# Editing a minibinder against a NIF family phosphatase

The target is a NIF family HAD-type phosphatase from Gammaproteobacteria, possibly one domain of a larger protein. Its site consists mainly of proline-rich loops beside a helix.

Target sequence: MNSNKLKSSYEFSIAPNSVLALDLEGTLISNAMSQIPRPNLHPFLTNCKQAFQRIVIFTAINEERFRKIAILLSDEGAAPEWFKDLEYINWSGEHKDLNFIPNSNMSRTILVDDRVEYIQPSQIDYWLYIPEFAPPYPGADNELNLLWEKLLKRHSDLMK

Starting minibinder, 82 residues: MLENIKNEELLEAAKKALKEYYAKYGGDPDALISGLEVEQNNDQYSDSPYRIVWFYRGDDKPVVMAAVYNRKLKKITRLQIL

The two are predicted to dock like this:
């Protein structure tokens, strides 16, 4: 399928009933204005797709704006083609409460976010921190690769 | 197949993008362009037509602009001046 990928790629079984909830700004891209993709975004998303049953977008950016950004990233090849079709989570209030994710088991859900302020305090155990992709948006940023290593550990636990 | 883009081409694209930006907001694009150097992201996992490029200037080489260069259009399509 992806003949142009690196020689050393991993194949994984899908973790049943799992949900990977991804923040957008500061996590996958710079911000909604400049929309600079974080280094290693495409292989990160590709790996996530092979490992988790649902990938959802959980962002403060409204759905219309997310779709425009996602189409741009997919069309440019910065993200996989399917990225623009990811499930978007409707939510309100001060926190990204995992109860907003329909038909999900919170104990099998991972929320990736760079900002602790968004984390529902009672749900901090389901949060996986990533340092913000911040100005000057360095090309040496390796945080998506490091996050993937942490996600692999969570995936292994979910497969037990 | 991923090929490195010549720094000259990236610098020319940056000059054009900055000229357009400062035409809208005022200011002197030449002041930012002087001594500009470039580094590009070489994403080994993607055969993408885009590249993330960084432009820097000065003794400590702080990044002054981050941008997305589209290889098909041969232009910067998004930027953030820092």
């Amino acid at each position: 399928m992806n003949s142009n990928k690196l020689k050393s790629s991993y194949e994984f079984s899908i973790a049943p009933n799992s949900v990977l909830a991804l923040d957008l700004e500061g996590t996958l891209i710079s911000n909604a204005m400049s929309q600079i993709p974080r280094p290693n975004l495409h292989p990160f998303l590709t790996n996530c797709k092979q490992a988790f049953q649902r990938i959802v977008i959980f962002t403060a950016i409204n759905e219309e704006r997310f779709r425009k950004i996602a189409i741009l990233l997919s069309d440019e090849g910065a993200a996989p083609e399917w990225f623009k079709d990811l499930e978007y989570i409707n939510w309100s209030g001060e926190h990204k409460d995992l109860n907003f994710i329909p038909n999900s088991n919170m104990s099998r859900t991972i929320l990736v976010d760079d900002r602790v302020e968004y984390i529902q305090p009672s749900q901090i155990d389901y949060w996986l921190y990533i340092p913000e992709f911040a100005p000057p948006y360095p090309g040496a940023d390796n945080e998506l690769n490091l996050l993937w290593e942490k996600l692999l550990k969570r995936h292994s636990d979910l497969m037990k | 197949m991923l090929e490195n883009i010549k720094n000259e081409e990236l610098l020319e694209a940056a000059k054009k993008a900055l000229k357009e930006y400062y035409a809208k907001y005022g200011g002197d694009p030449d002041a930012l362009i002087s001594g500009l150097e470039v580094e590009q992201n070489n994403d080994q996992y993607s055969d993408s037509p885009y590249r993330i490029v960084w432009f820097y200037r000065g003794d400590d080489k702080p990044v002054v602009m981050a941008a997305v260069y589209n290889r098909k259009l041969k232009k910067i399509t998004r930027l953030q001046i820092l």

All structures and binding changes here come from computational prediction, not measurement.

The binder presents three strands and their adjoining loops to the target's Asn31–Pro43, Leu72–Ala78 and Pro135–Gly139 regions. Each mutant is made from, and compared with, the best design so far, called the current lead.

## 1. W54R

Binder Trp54, on strand 2, lies against target Tyr137, Pro138 and Gly139 and hydrogen-bonds to the Tyr137 backbone. The W54R mutant shows better predicted binding and becomes the lead. Arg54 retains only the Pro138 contact, while binder Tyr45 reaches target His42. A flexible, polar side chain may suit this loop, though the contacts do not clearly explain the gain.

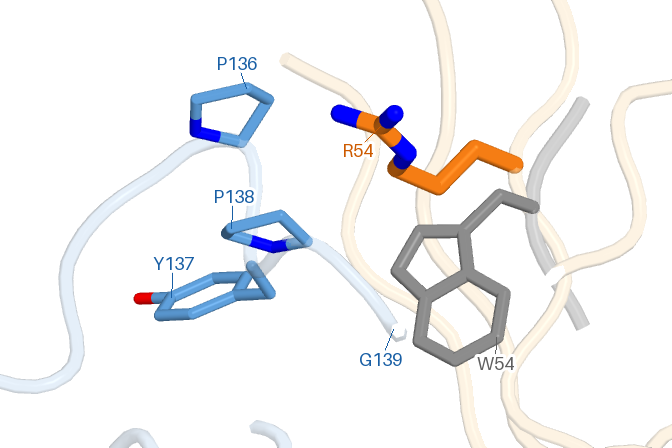
W54R beside target Pro136–Gly139, with the old side chain gray, the new one orange and target residues blue. These views use one predicted model apiece and draw its polar contacts as dashes; the text follows the consensus of the predictions, so the two can differ.

## 2. Q44L + R78M

Binder loop residue Gln44 grazes target Asn40 and Asn145. Arg78, on strand 4, touches target Ser34, Gln35 and Leu72, hydrogen-bonds to the Gln35 backbone and forms a salt bridge with Glu76. Of the two designs, the current lead is by far the better predicted binder. The mutant cannot be placed reliably. Methionine can make neither of arginine's polar interactions, a plausible cause, although Q44L may contribute.

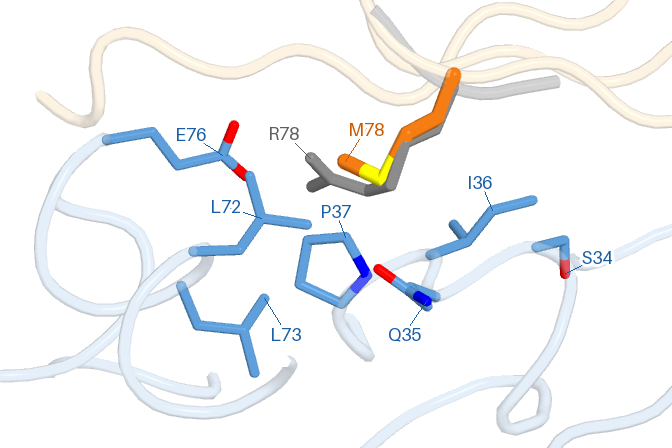
R78M overlaid on the lead's pose, near target Gln35, Leu72 and Glu76.

## 3. Q80N

Binder Gln80, on strand 4, hydrogen-bonds to target Asn31, Ser34 and Tyr137. From what the model says, Q80N likely diminishes binding. Asn80 still touches Ser34 and Tyr137 but loses the hydrogen bonds. One methylene shorter, it probably cannot reach its partners and offers nothing in exchange.

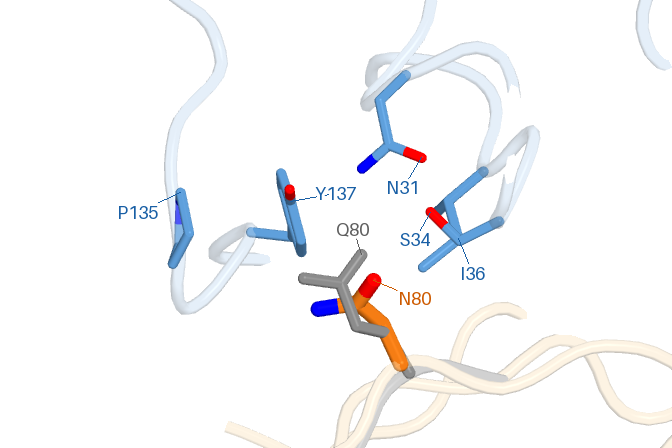
Q80N near target Asn31, Ser34 and Tyr137.

## 4. L79F + Q80E

Binder Leu79 only brushes target Ser34, while neighboring Gln80 bonds to target Asn31, Ser34 and Tyr137. The binder bearing L79F + Q80E outperforms the current lead in the prediction, and both edits are kept. Phe79 remains peripheral, and Glu80 preserves the hydrogen bonds. A carboxylate of glutamine's length may accept them more strongly, but neither edit is isolated.

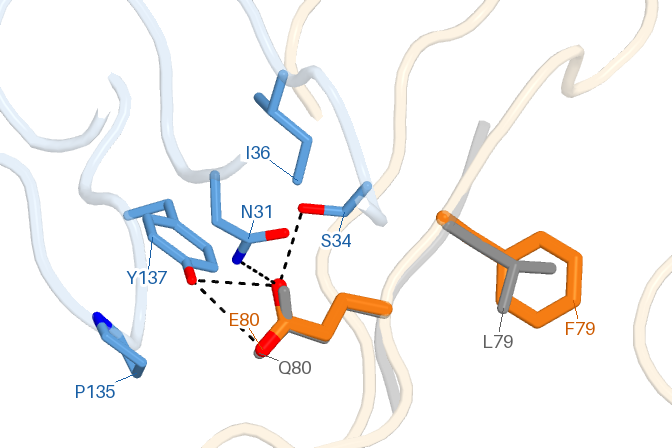
L79F + Q80E near target Asn31, Ser34 and Tyr137.

## 5. Y45L + R78Y

Binder loop residue Tyr45 now skims target Asn40, and Arg78 links target Gln35 and Glu76. Introducing Y45L + R78Y sharply lowers predicted affinity. No dependable complex emerges. A rigid, neutral ring cannot replace the salt bridge, which suggests position 78 again, without excluding Y45L.

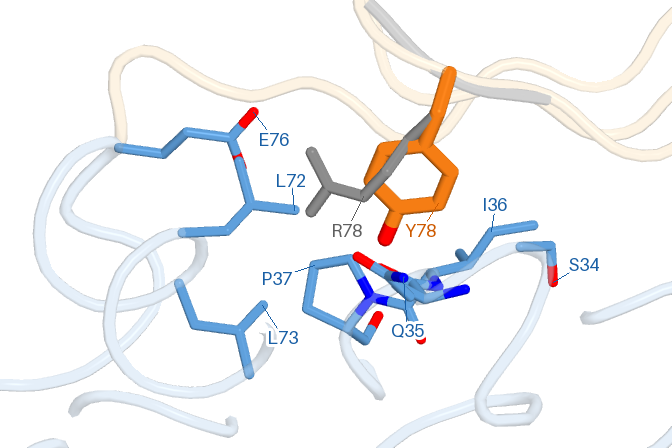
R78Y overlaid on the lead's pose, near target Gln35, Leu72 and Glu76.

## 6. N41L + R78K

Binder loop residue Asn41 touches target Gly139, and Arg78 engages the target's Gln35 backbone and Glu76. In simulations of the complex, the mutant is predicted to bind less favorably than the current lead. Leu41 keeps its contact, and Lys78 keeps the salt bridge but loses the backbone bond. Charge may preserve the pose, while arginine's broader guanidinium group serves both partners at once.

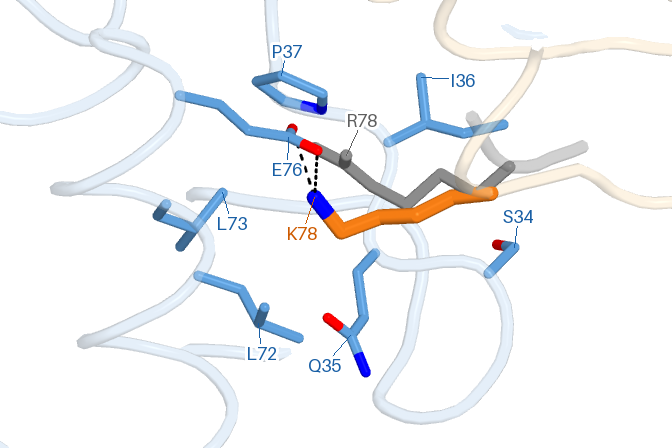
R78K near target Ser34, Gln35, Leu72 and Glu76.

## 7. P49A + R78E

Binder loop residue Pro49 rests against target Gly77, and Arg78 pairs with target Glu76. The P49A + R78E mutant shows much poorer predicted binding. Its placement is uncertain. Glu78 would face another negative charge, so repulsion is a reasonable explanation, though P49A is not tested separately.

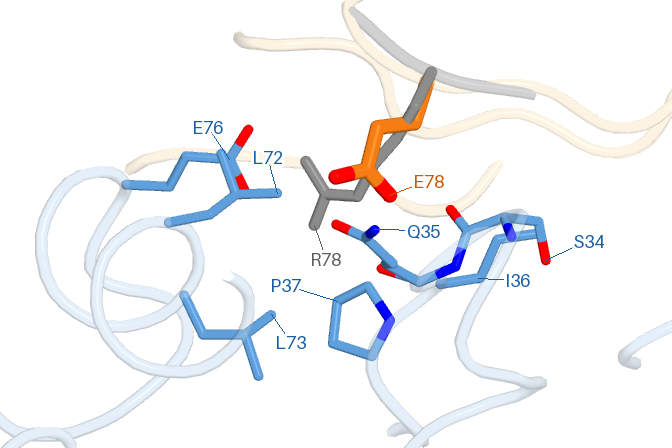
R78E overlaid on the lead's pose, near target Gln35, Leu72 and Glu76.

## 8. K6P + E80R

Binder loop residue Lys6 has no steady target contact, whereas Glu80 bonds to target Asn31, Ser34 and Tyr137. Between mutant and current lead, the prediction strongly favors the lead. Pro6 stays off the interface. Arg80 bonds only to Tyr137, and binder Thr77 loses its hydrogen bond to target Glu76. A long, positive side chain probably fits poorly where glutamate accepted hydrogen bonds.

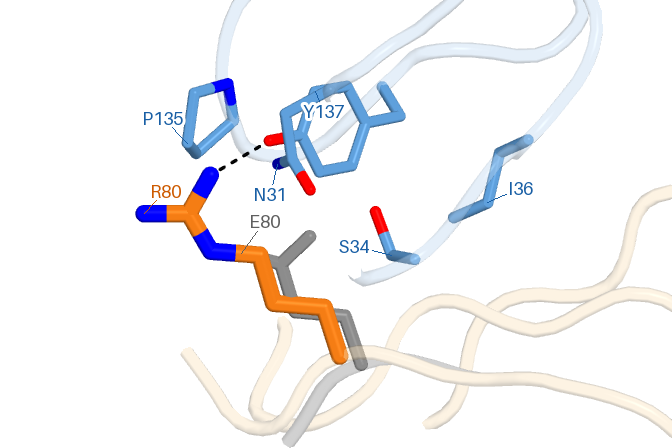
E80R near target Asn31, Ser34 and Tyr137.

## 9. A67Y + E80Q

Binder Ala67, on strand 3, lightly touches target Ile36, and Glu80 bonds to target Asn31, Ser34 and Tyr137. According to the model, A67Y + E80Q likely diminishes binding severely. No trustworthy pose is found. Because earlier leads accommodated Gln80, suspicion falls on the bulky Tyr67, which may disturb the binder's fold or fit.

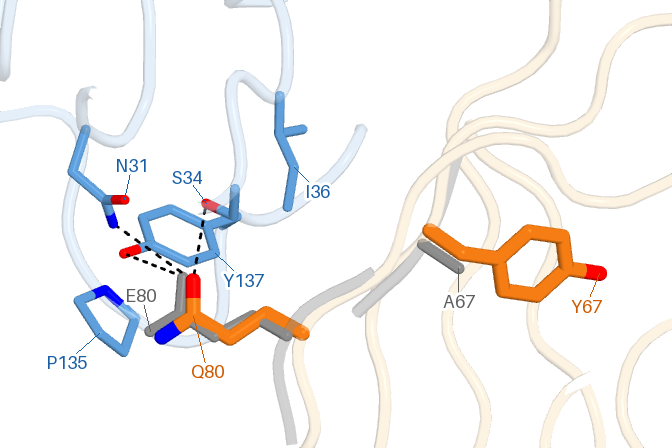
A67Y + E80Q near target Asn31, Ser34, Ile36 and Tyr137.

## 10. Y50I + A66V

Binder Tyr50, on strand 2, contacts target Pro37 and Ala78, while Ala66, on strand 3, meets target Tyr137. The binder bearing Y50I + A66V is predicted to outperform the current lead and replaces it. Ile50 lies against target Glu76, Val66 spans target Ile36 and Tyr137, and binder Arg54 bonds to the Tyr137 backbone. Both new residues are β-branched, which suits strands, and valine may fill space that alanine left empty.

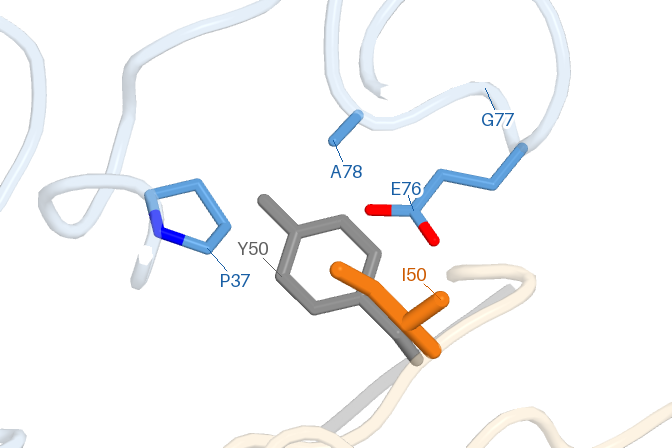
Y50I near target Pro37 and Glu76–Ala78.

## 11. N70Q + E80Y

Binder Asn70, on strand 3, makes no lasting target contact, while Glu80 bonds to target Asn31, Ser34 and Tyr137. Introducing N70Q + E80Y leaves predicted affinity about the same, so the lead stands. The pose shifts: Tyr80 touches only Ser34, Gln70 grazes target Glu76, and contacts with target Ile36 thin out. New contacts with target His42, Ala78 and Gly139 may offset the losses.

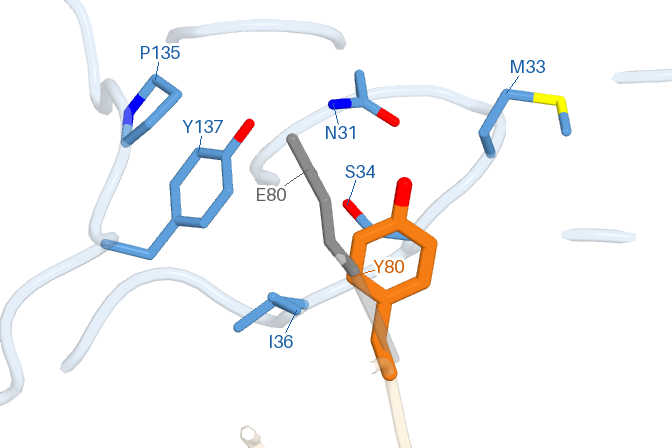
E80Y near target Asn31, Met33, Ser34 and Tyr137.

## 12. P49G + I52V

Binder Pro49 now only skims target Glu76 and Gly77, and Ile52, on strand 2, covers target Ile36 and Pro37. In simulations, the mutant is predicted to bind more favorably than the current lead, and both edits carry forward. Val52 retains both contacts, and Gly49 forms a backbone-to-backbone hydrogen bond with Glu76. Binder Gln44 and Tyr45 gain bonds to the backbones of target Gly139 and Pro37, respectively. Glycine supplies flexibility and an amide hydrogen that proline lacks; together with the smaller valine, it may let the loop settle closer.

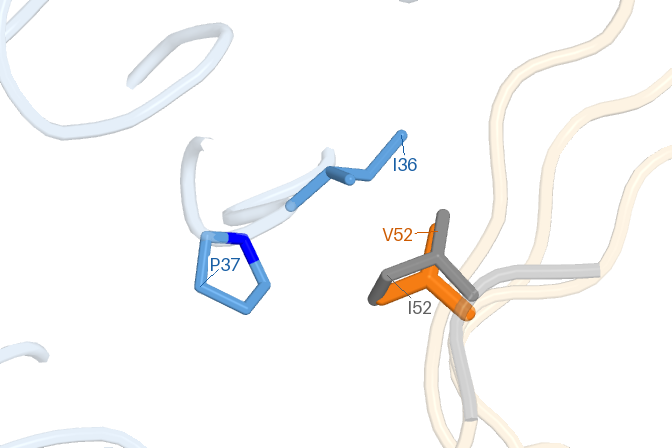
I52V beside target Ile36 and Pro37.

## 13. R54K + E80R

Binder Arg54 bonds to the target's Tyr137 backbone and touches Pro138, while Glu80 bonds to target Asn31, Ser34 and Tyr137. The R54K + E80R mutant shows poorer predicted binding. Lys54 merely brushes the target loop, and Arg80 engages only Tyr137. Both positions lose hydrogen bonds, so either could be responsible.

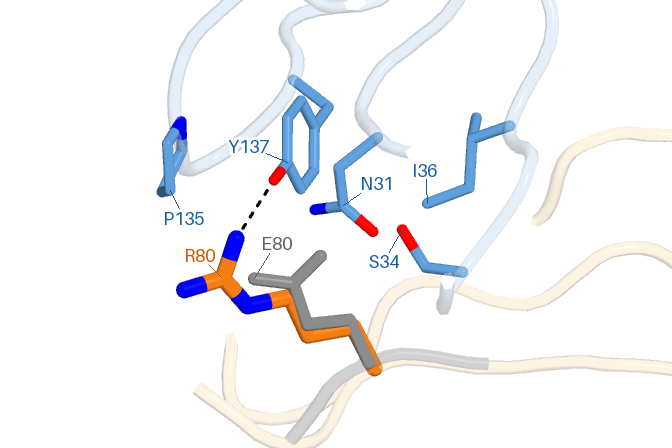
E80R near target Asn31, Ser34 and Tyr137.

## 14. Q44A + N70S

Binder Gln44 touches target Pro39 and bonds to the Gly139 backbone, while Asn70 grazes target Glu76. Neither mutant nor current lead is the clearly better predicted binder, so the lead stays. Ser70 has no steady contact. Ala44 keeps Pro39 and bonds backbone-to-backbone with target Asn40, and binder Asn41 takes over the Gly139 bond, apparently compensating.

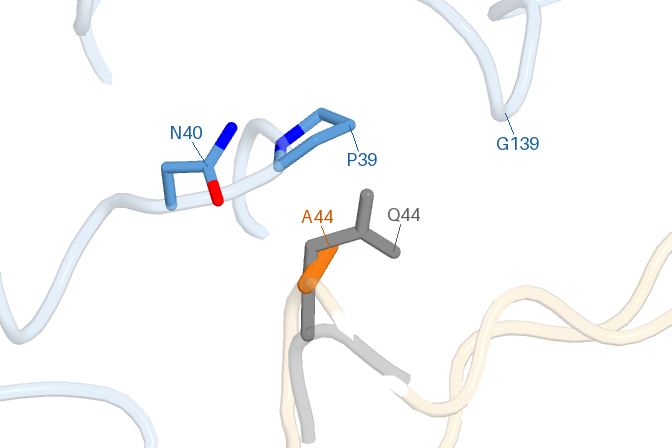
Q44A near target Pro39, Asn40 and Gly139.

## 15. Q44A + D59E

Binder Gln44 contacts target Pro39 and Gly139, whereas loop residue Asp59 lies off the interface. From what the model says, Q44A + D59E likely has little effect on binding, and neither edit is kept. Glu59 finds no partner, and the same rearrangement around Ala44 recurs, suggesting that the Gln44 side chain is dispensable.

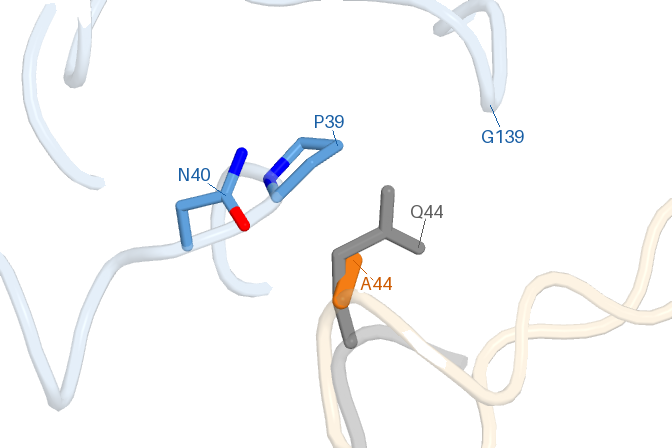
Q44A near target Pro39, Asn40 and Gly139.

## 16. K6P

Binder Lys6 sits in a loop without steady target contact. The binder bearing K6P performs like the current lead in the prediction and is not adopted. Pro6 also stays clear of the target. Although the background differs, this points to E80R as the cause of mutant 8's decline.

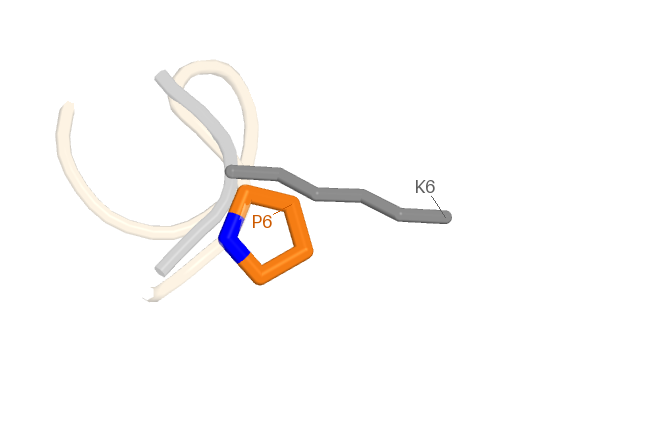
K6P, with no target residue close enough to be drawn.

## 17. V66T + N70L

Binder Val66 sits against target Ile36 and Tyr137, and Asn70 skims target Glu76. Introducing V66T + N70L roughly maintains predicted affinity, leaving the lead in place. Leu70 remains marginal. Thr66, shaped like valine, keeps both contacts and adds a bond to the target's Pro136 backbone. The cost of burying a hydroxyl may cancel that benefit.

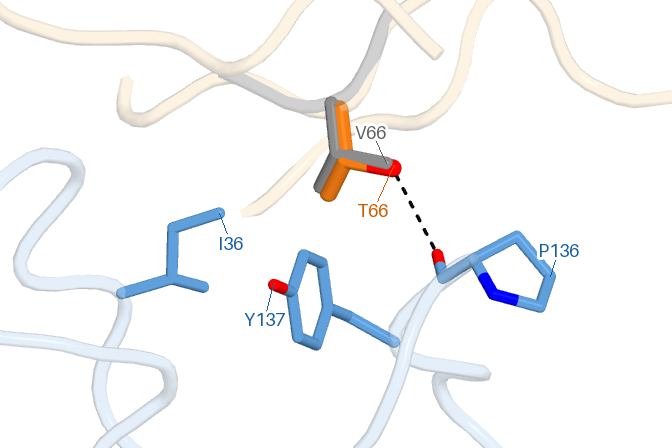
V66T near target Ile36, Pro136 and Tyr137.

## 18. S48T + E80F

Binder loop residue Ser48 touches target Gly77, and Glu80 bonds to target Asn31, Ser34 and Tyr137. In simulations, the mutant is predicted to bind about as favorably as the current lead, which is retained. Thr48 keeps its contact. Phe80 makes no side-chain hydrogen bonds but nestles against target Ser34, Pro135 and Tyr137, so aromatic packing may substitute for them.

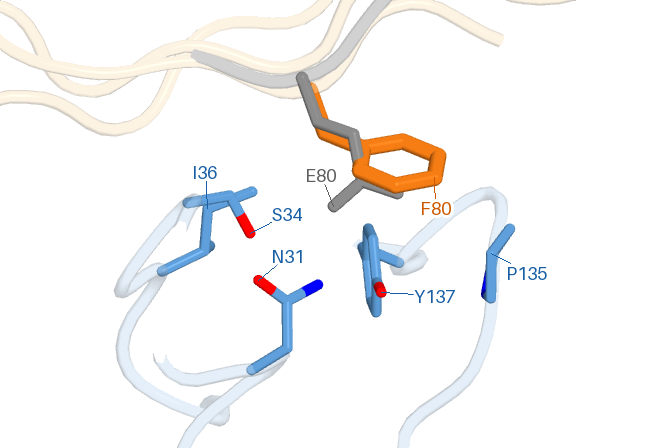
E80F near target Asn31, Ser34, Pro135 and Tyr137.

## The resulting design

The best design is mutant 12, carrying P49G + Y50I + I52V + W54R + A66V + L79F + Q80E. Its interface is confidently modelled, and its predicted binding is far better than that of the starting design.

Final sequence: MLENIKNEELLEAAKKALKEYYAKYGGDPDALISGLEVEQNNDQYSDSGIRVVRFYRGDDKPVVMVAVYNRKLKKITRFEIL

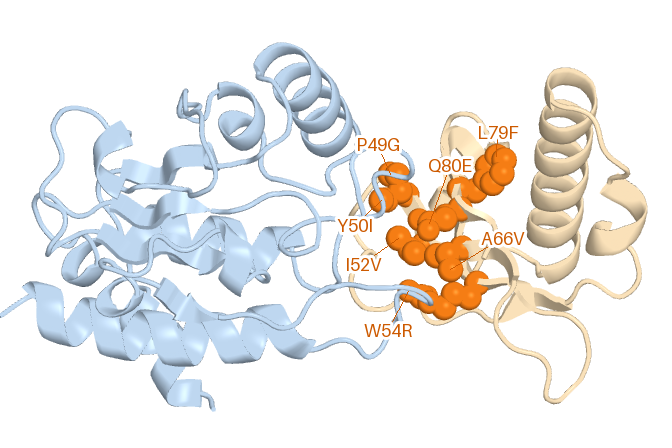
The final complex, with the target pale blue, the binder pale orange and side chains changed from the start as orange spheres.

## What this target wants

The predictions favor arginine at binder position 78, joining target Glu76 to the Gln35 backbone. Every replacement fares worse, lysine least so, although each comes with a second edit. At binder position 80 they favor glutamate, facing target Asn31, Ser34 and Tyr137; aromatic residues give comparable results in paired edits.

Between these polar sites, the predictions favor compact β-branched residues at binder positions 50, 52 and 66, which together with binder Val68 cover target Ile36, Pro37 and Tyr137. Binder Gly49 and Arg54 add hydrogen bonds to the target's backbone, while binder positions 6, 44, 59 and 70 appear to tolerate some change.

The predictions argue against neutral or acidic residues at binder position 78, asparagine or arginine at 80 and, more tentatively, a bulky ring at 67.